# A nanobody against a general stress protein domain

The surface this nanobody covers is a short helical stretch with exposed hydrophobic side chains, bordered by charged residues and a neighbouring patch of β-strand. It belongs to the general stress protein FMN-binding split barrel domain-containing protein from Dermatophilaceae, and the sequence shown may be just one domain.

Target sequence: MTTQQSSNDEGREKVAGIIEKTRVAMLTFHDGRGRLVSCPMGTQDVDFDGTVLFLTERDSDKVDAITANPQVNVAYSGDSEWVSLSGHARIENDVEKIRELWGPLTDGFMEGGPENPDNVLIVVEGDTAEYWNSPGGKIGQIFDLVRTATTKKEPRGENDVVDL

Starting nanobody: QVQLQESGGGLVQAGGSLKLSCTASGLIFSIYLMGWFRQIARKKREFVASISPKNRKTNYLDSVKGRFIISRDDAKNTLYLQMNSLKPEDTAVYYCAAGSPFYPGKDEDGFEYWGQGTQVTVSS

A model of the two together, with the target as the first chain:
Amino acid sequence: MTTQQSSNDEGREKVAGIIEKTRVAMLTFHDGRGRLVSCPMGTQDVDFDGTVLFLTERDSDKVDAITANPQVNVAYSGDSEWVSLSGHARIENDVEKIRELWGPLTDGFMEGGPENPDNVLIVVEGDTAEYWNSPGGKIGQIFDLVRTATTKKEPRGENDVVDL
Amino acid sequence: QVQLQESGGGLVQAGGSLKLSCTASGLIFSIYLMGWFRQIARKKREFVASISPKNRKTNYLDSVKGRFIISRDDAKNTLYLQMNSLKPEDTAVYYCAAGSPFYPGKDEDGFEYWGQGTQVTVSS
């Protein structure tokens, strides 16, 4: 219990670090026709605590789809590090939080300011996360995987699944 | 490869004017929110002005509002900052920045691409 809890805390810190450094995520959701679809979304809050926030318009296909089926995945792909965040999403009209996130960029791309009811948050509560990193870079990671299959050496990168 | 290159900086007396330019390549300029930031020595970079791509909506730092005018020429992939009534406290390195068309982060965290900066020095 103690050793497993301590290892899970280290995994959470690894996941948080990758999410906080990665600017654009791919949000994957069910489209209501039995398909999985993905779209790029900008990470709004970089202090990861198991929840990630995305700002979007209420009148959109993704909001309709997520409302119908809240199961989602959020993928982060950085420089030789990756996270797959599995969780569930809800749509919130939290004007106070949107106001905290509002700045020159959001004002430039979105209409009506934070109090416009068409501006909503997708709130993703993470259930589990899996992360990968490679201390040797992308080429090193690819080479290490091949060597692991043929040489019995363990990969030099890290991978773990973290309960959130 | 995206490149942003600032020009037009220099030394000017208080009350004077300068016009900064930023030429962009390697991106579809017309879809980006463009902005200017400045960095006073040993301080965090601060937002100065931005201009949206489509409807030309502008935002300004309160202390420069009415003195600075941001504009863009999408045909030339060029961003401008007309700086009038300059004060010594405007002395800084000025950076051109381009913001993602996706809902990006707040303040400078939402800007994907940055120039190398141009020095503006305002003497008293």

The structures and binding changes described here are computational predictions, not experimental observations. Numbering runs sequentially along each chain, without an antibody scheme.

At the start, binder Leu33 in CDR1 rests on target Leu105, Gly108 and Phe109. In CDR2, Ser52 meets target Gly108, Pro53 meets target Phe109, and Lys57 and Asn59 make polar contacts with target Asp107. In CDR3, Pro101, Phe102 and Phe111 lie against target Phe109, Pro40 and Leu105, respectively. Each design is made from, and compared with, the best so far: the incumbent.

## Design 1

Ile31→Ser + Arg56→Asn is predicted to be helpful. Binder position 31 in CDR1 only grazes target Phe109 with either side chain, and position 56 in CDR2 has no lasting partner before or after. The contacts do not explain the gain, and neither replacement can be credited alone. Both carry forward.

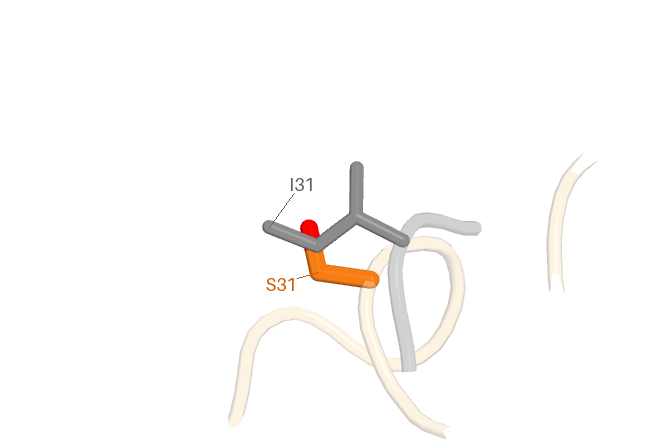
Ile31→Ser, with the old side chain gray and the new one orange; target residues, blue in the close-ups, are too distant to appear here. Dashes in these pictures mark polar contacts in a single prediction; the text goes by what most predictions agree on, which may be fewer bonds.

## Design 2

With Leu33→Ile + Glu108→Trp, predicted affinity falls sharply. Binder Leu33 sits on target Leu105, Gly108 and Phe109 in the incumbent, while Glu108 in CDR3 has no steady contact. The variant has no reliable bound structure. Isoleucine branches closer to the backbone than leucine and tryptophan adds bulk, so either might disturb the fit in this setting. Design 1 stays.

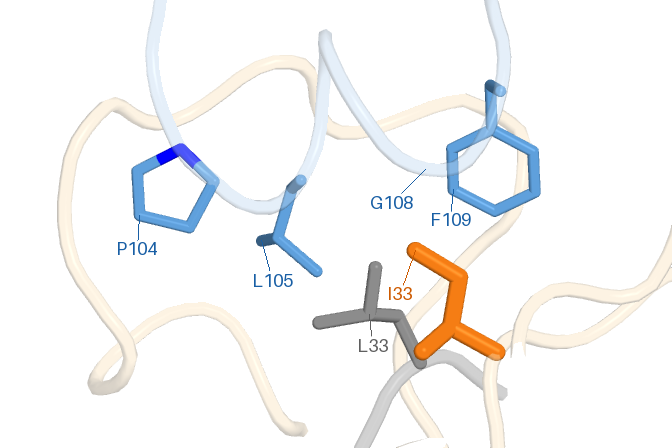
Leu33→Ile beside target Pro104, Leu105, Gly108 and Phe109.

## Design 3

Ser52→Thr + Asp109→Glu greatly underperforms in silico and is dropped. In the incumbent, binder Ser52 lies against target Gly108, and the backbone of binder Asp109 hydrogen-bonds to target Arg23. Each replacement adds just one carbon. Close packing against a glycine may leave no room for threonine's methyl group, but without a dependable model of the complex that remains a guess.

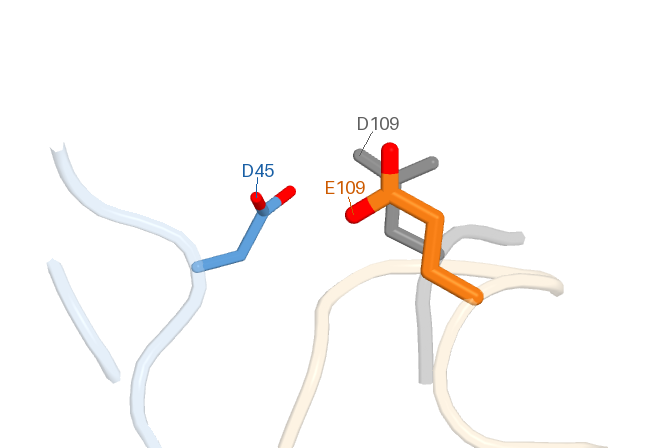
Asp109→Glu with target Asp45.

## Design 4

Predicted binding is reduced by Ser100→Pro + Tyr103→Ser + Phe111→Leu. Two CDR3 rings disappear: Tyr103, which leans on target Arg23, and Phe111, which covers target Leu105. Proline also constrains the backbone where binder Ser100 skims target Leu105 and Phe109. Lost packing or altered loop shape could be responsible, but the new arrangement is uncertain. None is kept.

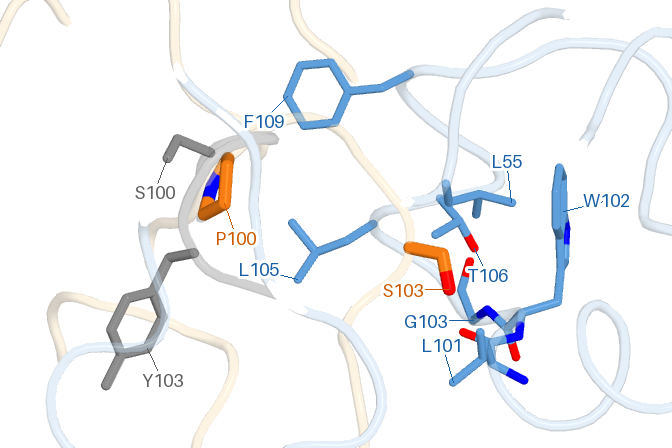
Tyr103→Ser and Ser100→Pro laid onto the incumbent's pose, with target residues including Leu105, Thr106 and Phe109.

## Design 5

Gly99→Asp + Phe111→Leu is predicted to be very harmful. In the incumbent, Gly99 in CDR3 lightly touches target Leu105 and Phe109, and binder Phe111 rests on the same leucine. The variant cannot be placed with confidence. Burying a carboxylate beside hydrophobic residues is usually costly, a plausible reason for the loss, though removing the ring may contribute. The incumbent stands.

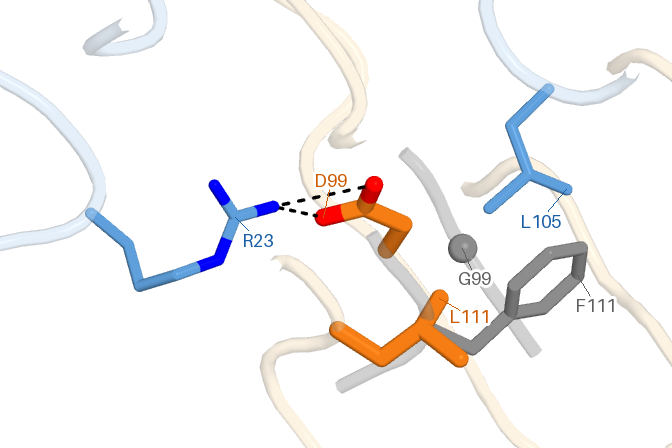
Phe111→Leu and Gly99→Asp with target Arg23 and Leu105.

## Design 6

For Glu108→Trp alone, predicted affinity is lower. The binder's new tryptophan reaches target Pro104, whereas the glutamate has no regular partner. That added contact does not explain the decline, and shows that touching more of the target need not improve a design. Design 1 remains the incumbent.

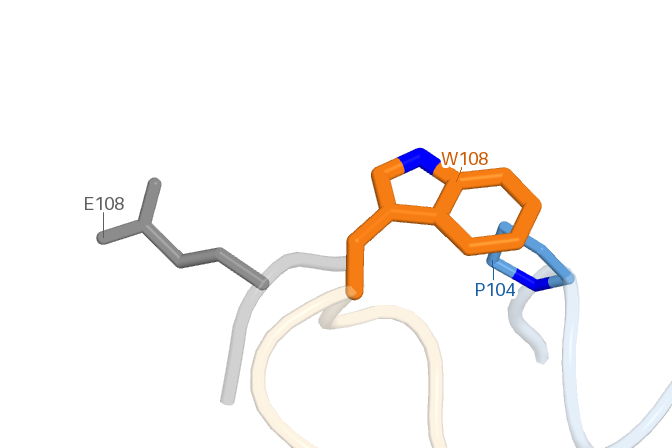
Glu108→Trp beside target Pro104.

## Design 7

With Leu33→Ile + Gly99→Val + Glu108→Trp, predicted affinity rises. Binder Ile33 keeps the leucine's partners, Val99 packs against target Leu105 and Phe109 where glycine hardly reaches, and binder Trp108 covers target Pro104 and Leu105. Elsewhere, binder Lys106 settles against target Leu101, Trp102 and Gly103. Framework Phe47 leaves target Pro104, and binder Lys57 and Asn59 lose their hydrogen bonds to target Asp107.

Only Val99 separates this design from design 2, so it turns a large predicted loss into a gain in this background. It probably fills a hydrophobic gap in a way that lets the other two replacements fit. All three carry forward.

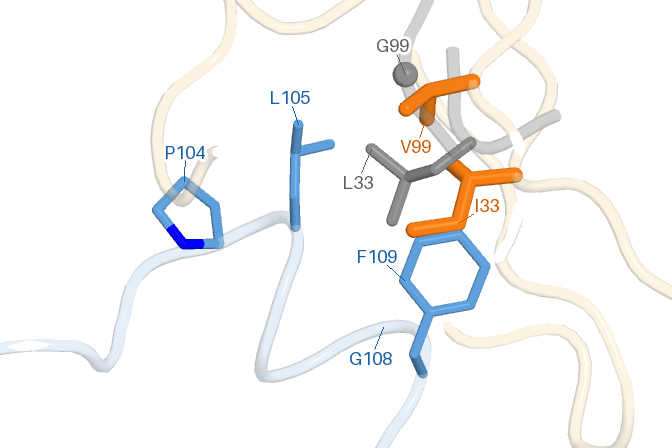
Leu33→Ile and Gly99→Val with target Pro104, Leu105, Gly108 and Phe109.

## Design 8

Ile33→Leu + Tyr103→Gly leaves predicted binding essentially unchanged. Leucine meets the same target residues as isoleucine. Binder position 103 trades packing against target Arg23 for a backbone hydrogen bond to it, and binder Gly110 also bonds to that arginine through its backbone. These bonds may offset the missing ring. Design 7 stays.

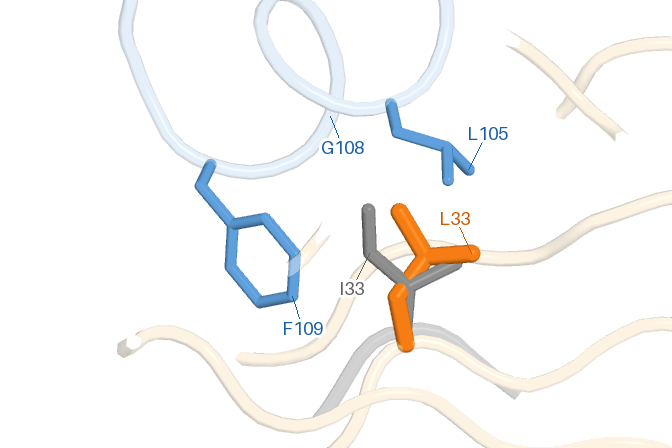
Ile33→Leu with target Leu105, Gly108 and Phe109.

## Design 9

Predicted affinity is much lower for Ile33→Val + Ser100→Tyr + Pro101→Trp. All three binder positions touch target Phe109 in the incumbent, Ser100 only faintly. No trustworthy complex emerges for the variant. Two large rings may crowd this spot while valine gives up some packing, but the effects cannot be separated. The design is discarded.

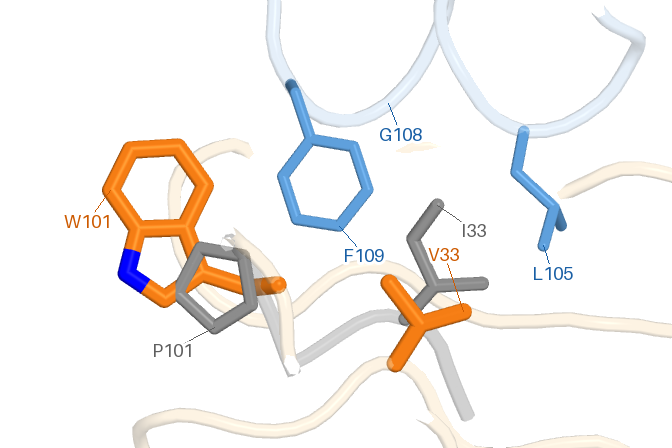
Ile33→Val and Pro101→Trp with target Leu105, Gly108 and Phe109.

## Design 10

Pro101→Gly is predicted to be harmful. The binder's proline sits against target Phe109, which glycine scarcely reaches. Binder Lys106 also loses touch with target Gly103, although binder Gly110 gains a backbone hydrogen bond to target Arg23. Proline likely supplies both a nonpolar surface and stiffness for CDR3, and it is retained.

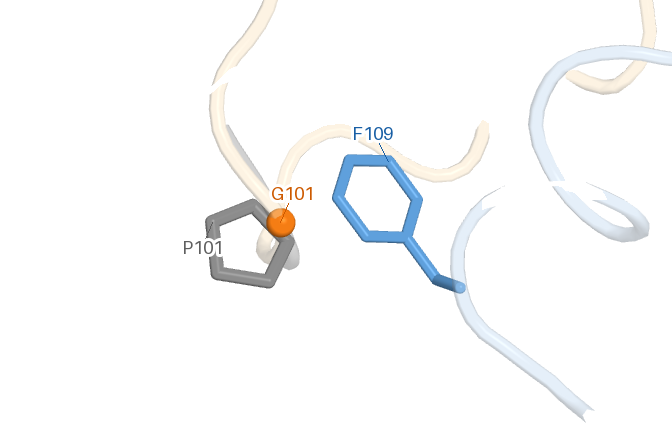
Pro101→Gly beside target Phe109.

## Design 11

Tyr103→Phe is predicted to be harmless, with no clear gain. Either ring lies against target Arg23, which suggests that the binder's hydroxyl contributes little in this incumbent. Design 7 continues with its tyrosine.

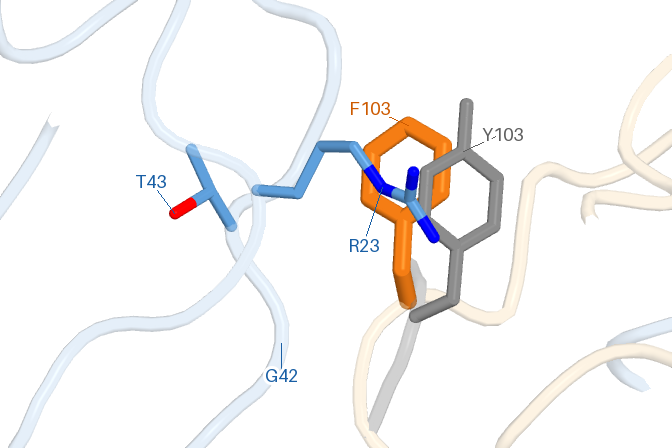
Tyr103→Phe with target Arg23, Gly42 and Thr43.

## Design 12

After Lys57→Arg + Pro101→Val, predicted affinity falls steeply. In the incumbent, binder Lys57 forms a salt bridge with target Asp107, and binder Pro101 contacts target Phe109. The variant's placement is too uncertain to show new contacts. Arginine keeps the charge but changes its geometry, while valine stays nonpolar but frees the backbone; either could matter. Neither is adopted.

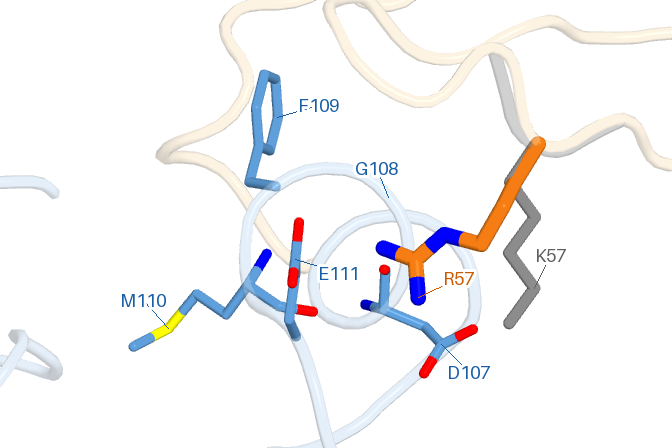
Lys57→Arg laid onto the incumbent's pose, with target Asp107 through Glu111.

## Design 13

Ile33→Asp + Phe102→Leu + Trp108→Phe underperforms in silico by a wide margin, and the incumbent holds. No credible binding position is found. Aspartate puts a charge where binder Ile33 meets target Leu105, Gly108 and Phe109, a likely liability. The other replacements shrink binder Phe102, which covers target Val24 and Pro40, and binder Trp108, which covers target Pro104 and Leu105, so they may share the blame.

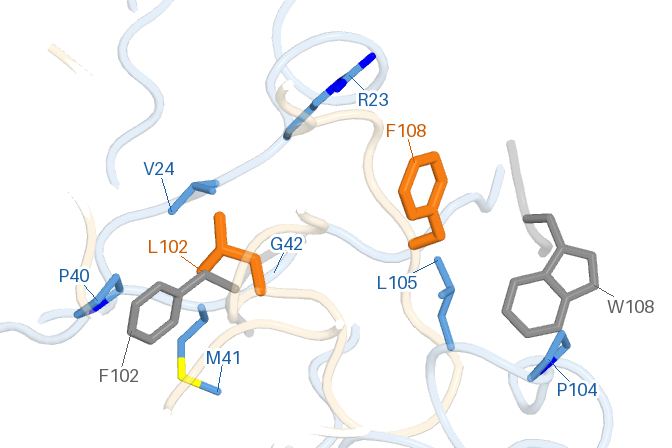
Trp108→Phe and Phe102→Leu laid onto the incumbent's pose, with target residues including Val24, Pro40, Pro104 and Leu105.

## Design 14

With Phe111→Pro, predicted binding is greatly reduced. The binder loses a ring that rests on target Leu105, and the complex is no longer modelled reliably. Proline also removes a backbone hydrogen-bond donor and restricts the chain, so it may distort the base of CDR3. Phe111 stays.

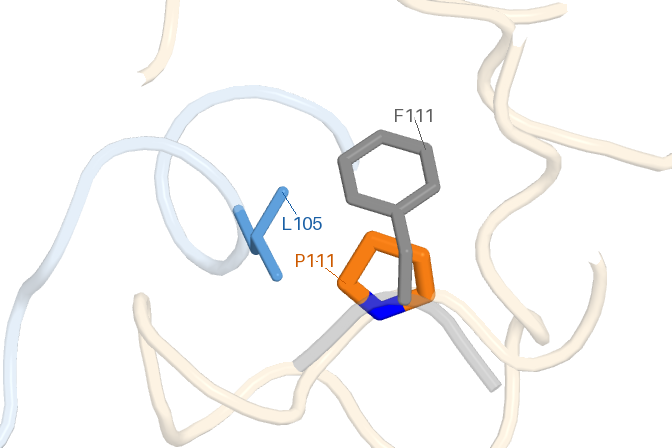
Phe111→Pro beside target Leu105.

## Design 15

Ser100→Pro + Phe102→Leu + Gly105→Asp is predicted to be strongly harmful. Binder position 100 still grazes target Phe109, and binder Leu102 preserves both the packing against target Val24 and Pro40 and a backbone hydrogen bond with target Gly42. Where binder Gly105 only brushes target Leu105 and Thr106, aspartate hydrogen-bonds to that threonine and forms a salt bridge with target Arg23.

Binder Lys106, however, loses its backbone hydrogen bond with target Leu105. The contacts hardly account for so large a decline; loop strain or the cost of stripping water from a charge might. Design 7 remains.

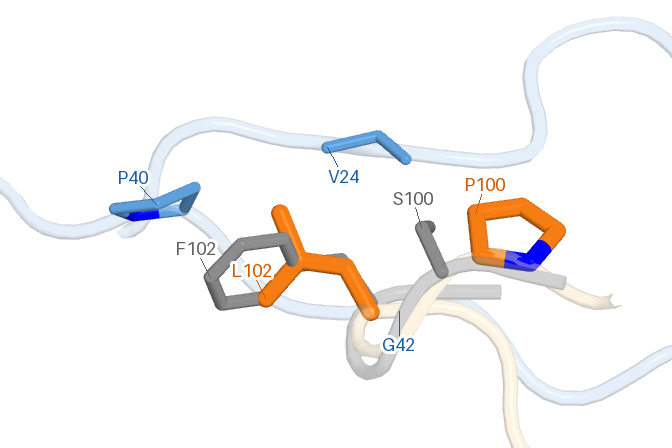
Phe102→Leu and Ser100→Pro with target Val24, Pro40 and Gly42.

## Design 16

For Gly105→Ser, predicted affinity is much higher. The serine itself only brushes target Leu105, but its neighbours shift. Binder Phe102 now reaches target Met41, and binder Tyr103 both packs against and hydrogen-bonds to target Thr106. In exchange, binder Pro104 leaves target Thr43, and binder Lys106 loses its hydrogen bond to the backbone of target Glu100.

The benefit therefore seems indirect: serine, less flexible than glycine, may favor a loop shape that fits better. This design becomes the incumbent.

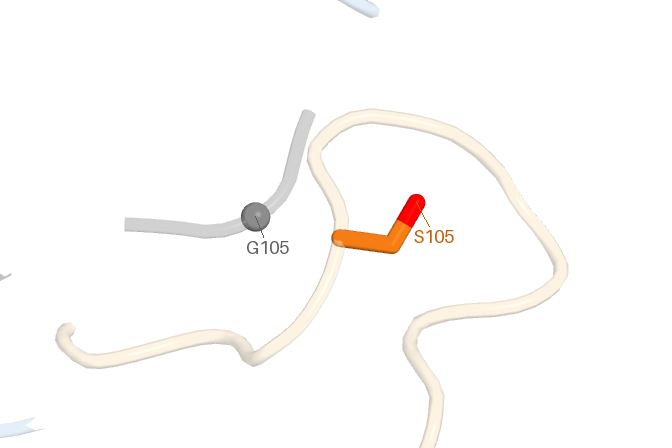
Gly105→Ser, with no target residue near enough to be drawn.

## Design 17

With Ile33→Leu + Ser105→Thr + Phe111→Tyr, predicted affinity falls a long way. Each replaced residue keeps its partners. However, binder Phe102 loses target Met41, and binder Tyr103 gives up target Leu105 and its hydrogen bond to target Thr106, returning to target Arg23. Binder Val99 regains target Phe109, and binder Lys106 again bonds to target Glu100. Much of the preceding rearrangement appears undone, though no single replacement can be blamed. None is kept.

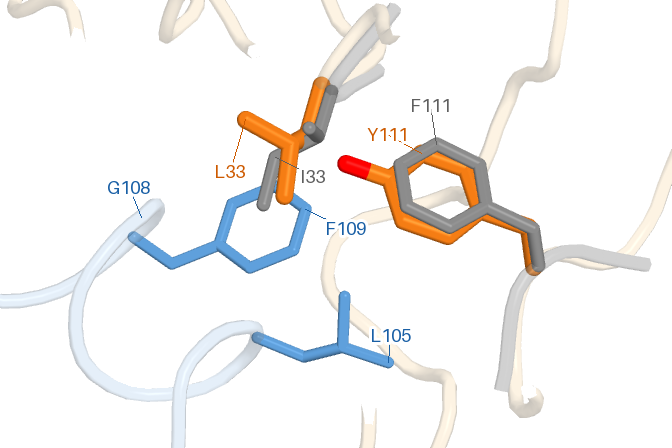
Ile33→Leu and Phe111→Tyr with target Leu105, Gly108 and Phe109.

## What this target wants from a binder

Design 16 is the best overall and far outperforms the start in silico, with a confidently modelled interface. It carries Ile31→Ser + Leu33→Ile + Arg56→Asn + Gly99→Val + Gly105→Ser + Glu108→Trp.

Final nanobody: QVQLQESGGGLVQAGGSLKLSCTASGLIFSSYIMGWFRQIARKKREFVASISPKNNKTNYLDSVKGRFIISRDDAKNTLYLQMNSLKPEDTAVYYCAAVSPFYPSKDWDGFEYWGQGTQVTVSS

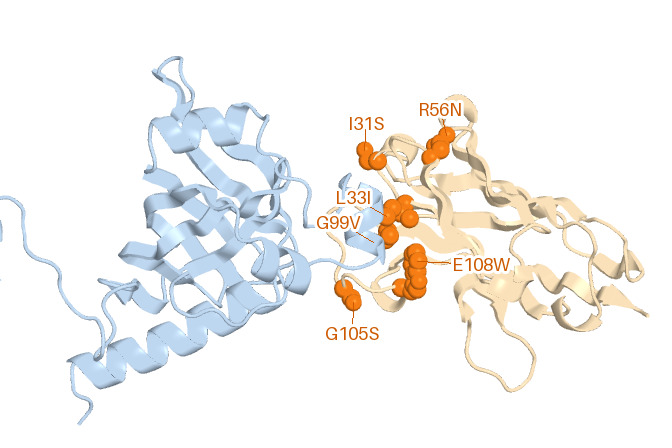
The final complex, with the target pale blue, the binder pale orange and the side chains that differ from the start as orange spheres.

The predictions favor a close hydrophobic cover over target Leu105 and Phe109, supplied by binder Ile33, Pro53, Val99, Pro101, Tyr103, Trp108 and Phe111. Ile33 and Trp108 are favored in combination with Val99, and leucine can also serve at position 33 in some backgrounds. Single replacements support keeping the rigid Pro101 and preferring phenylalanine to proline at 111.

They also favor serine at binder position 105, with Phe102 spread over target Val24, Pro40 and Met41, and Tyr103 hydrogen-bonded to target Thr106. Around this core, the binder's small Ser52 fits against target Gly108, and its Lys106 lies along target residues 101 to 103. Polar partners complete the modelled rim: binder Lys57 with target Asp107, binder Asn55 with target Glu111, and binder Glu112 with target Arg23.

The predictions disfavor designs with aspartate at binder positions 33, 99 or 105, proline at 100, or large rings at 100 and 101, although each appears only alongside other replacements. Above all, they favor a CDR3 whose residues fit together over one that merely adds contacts.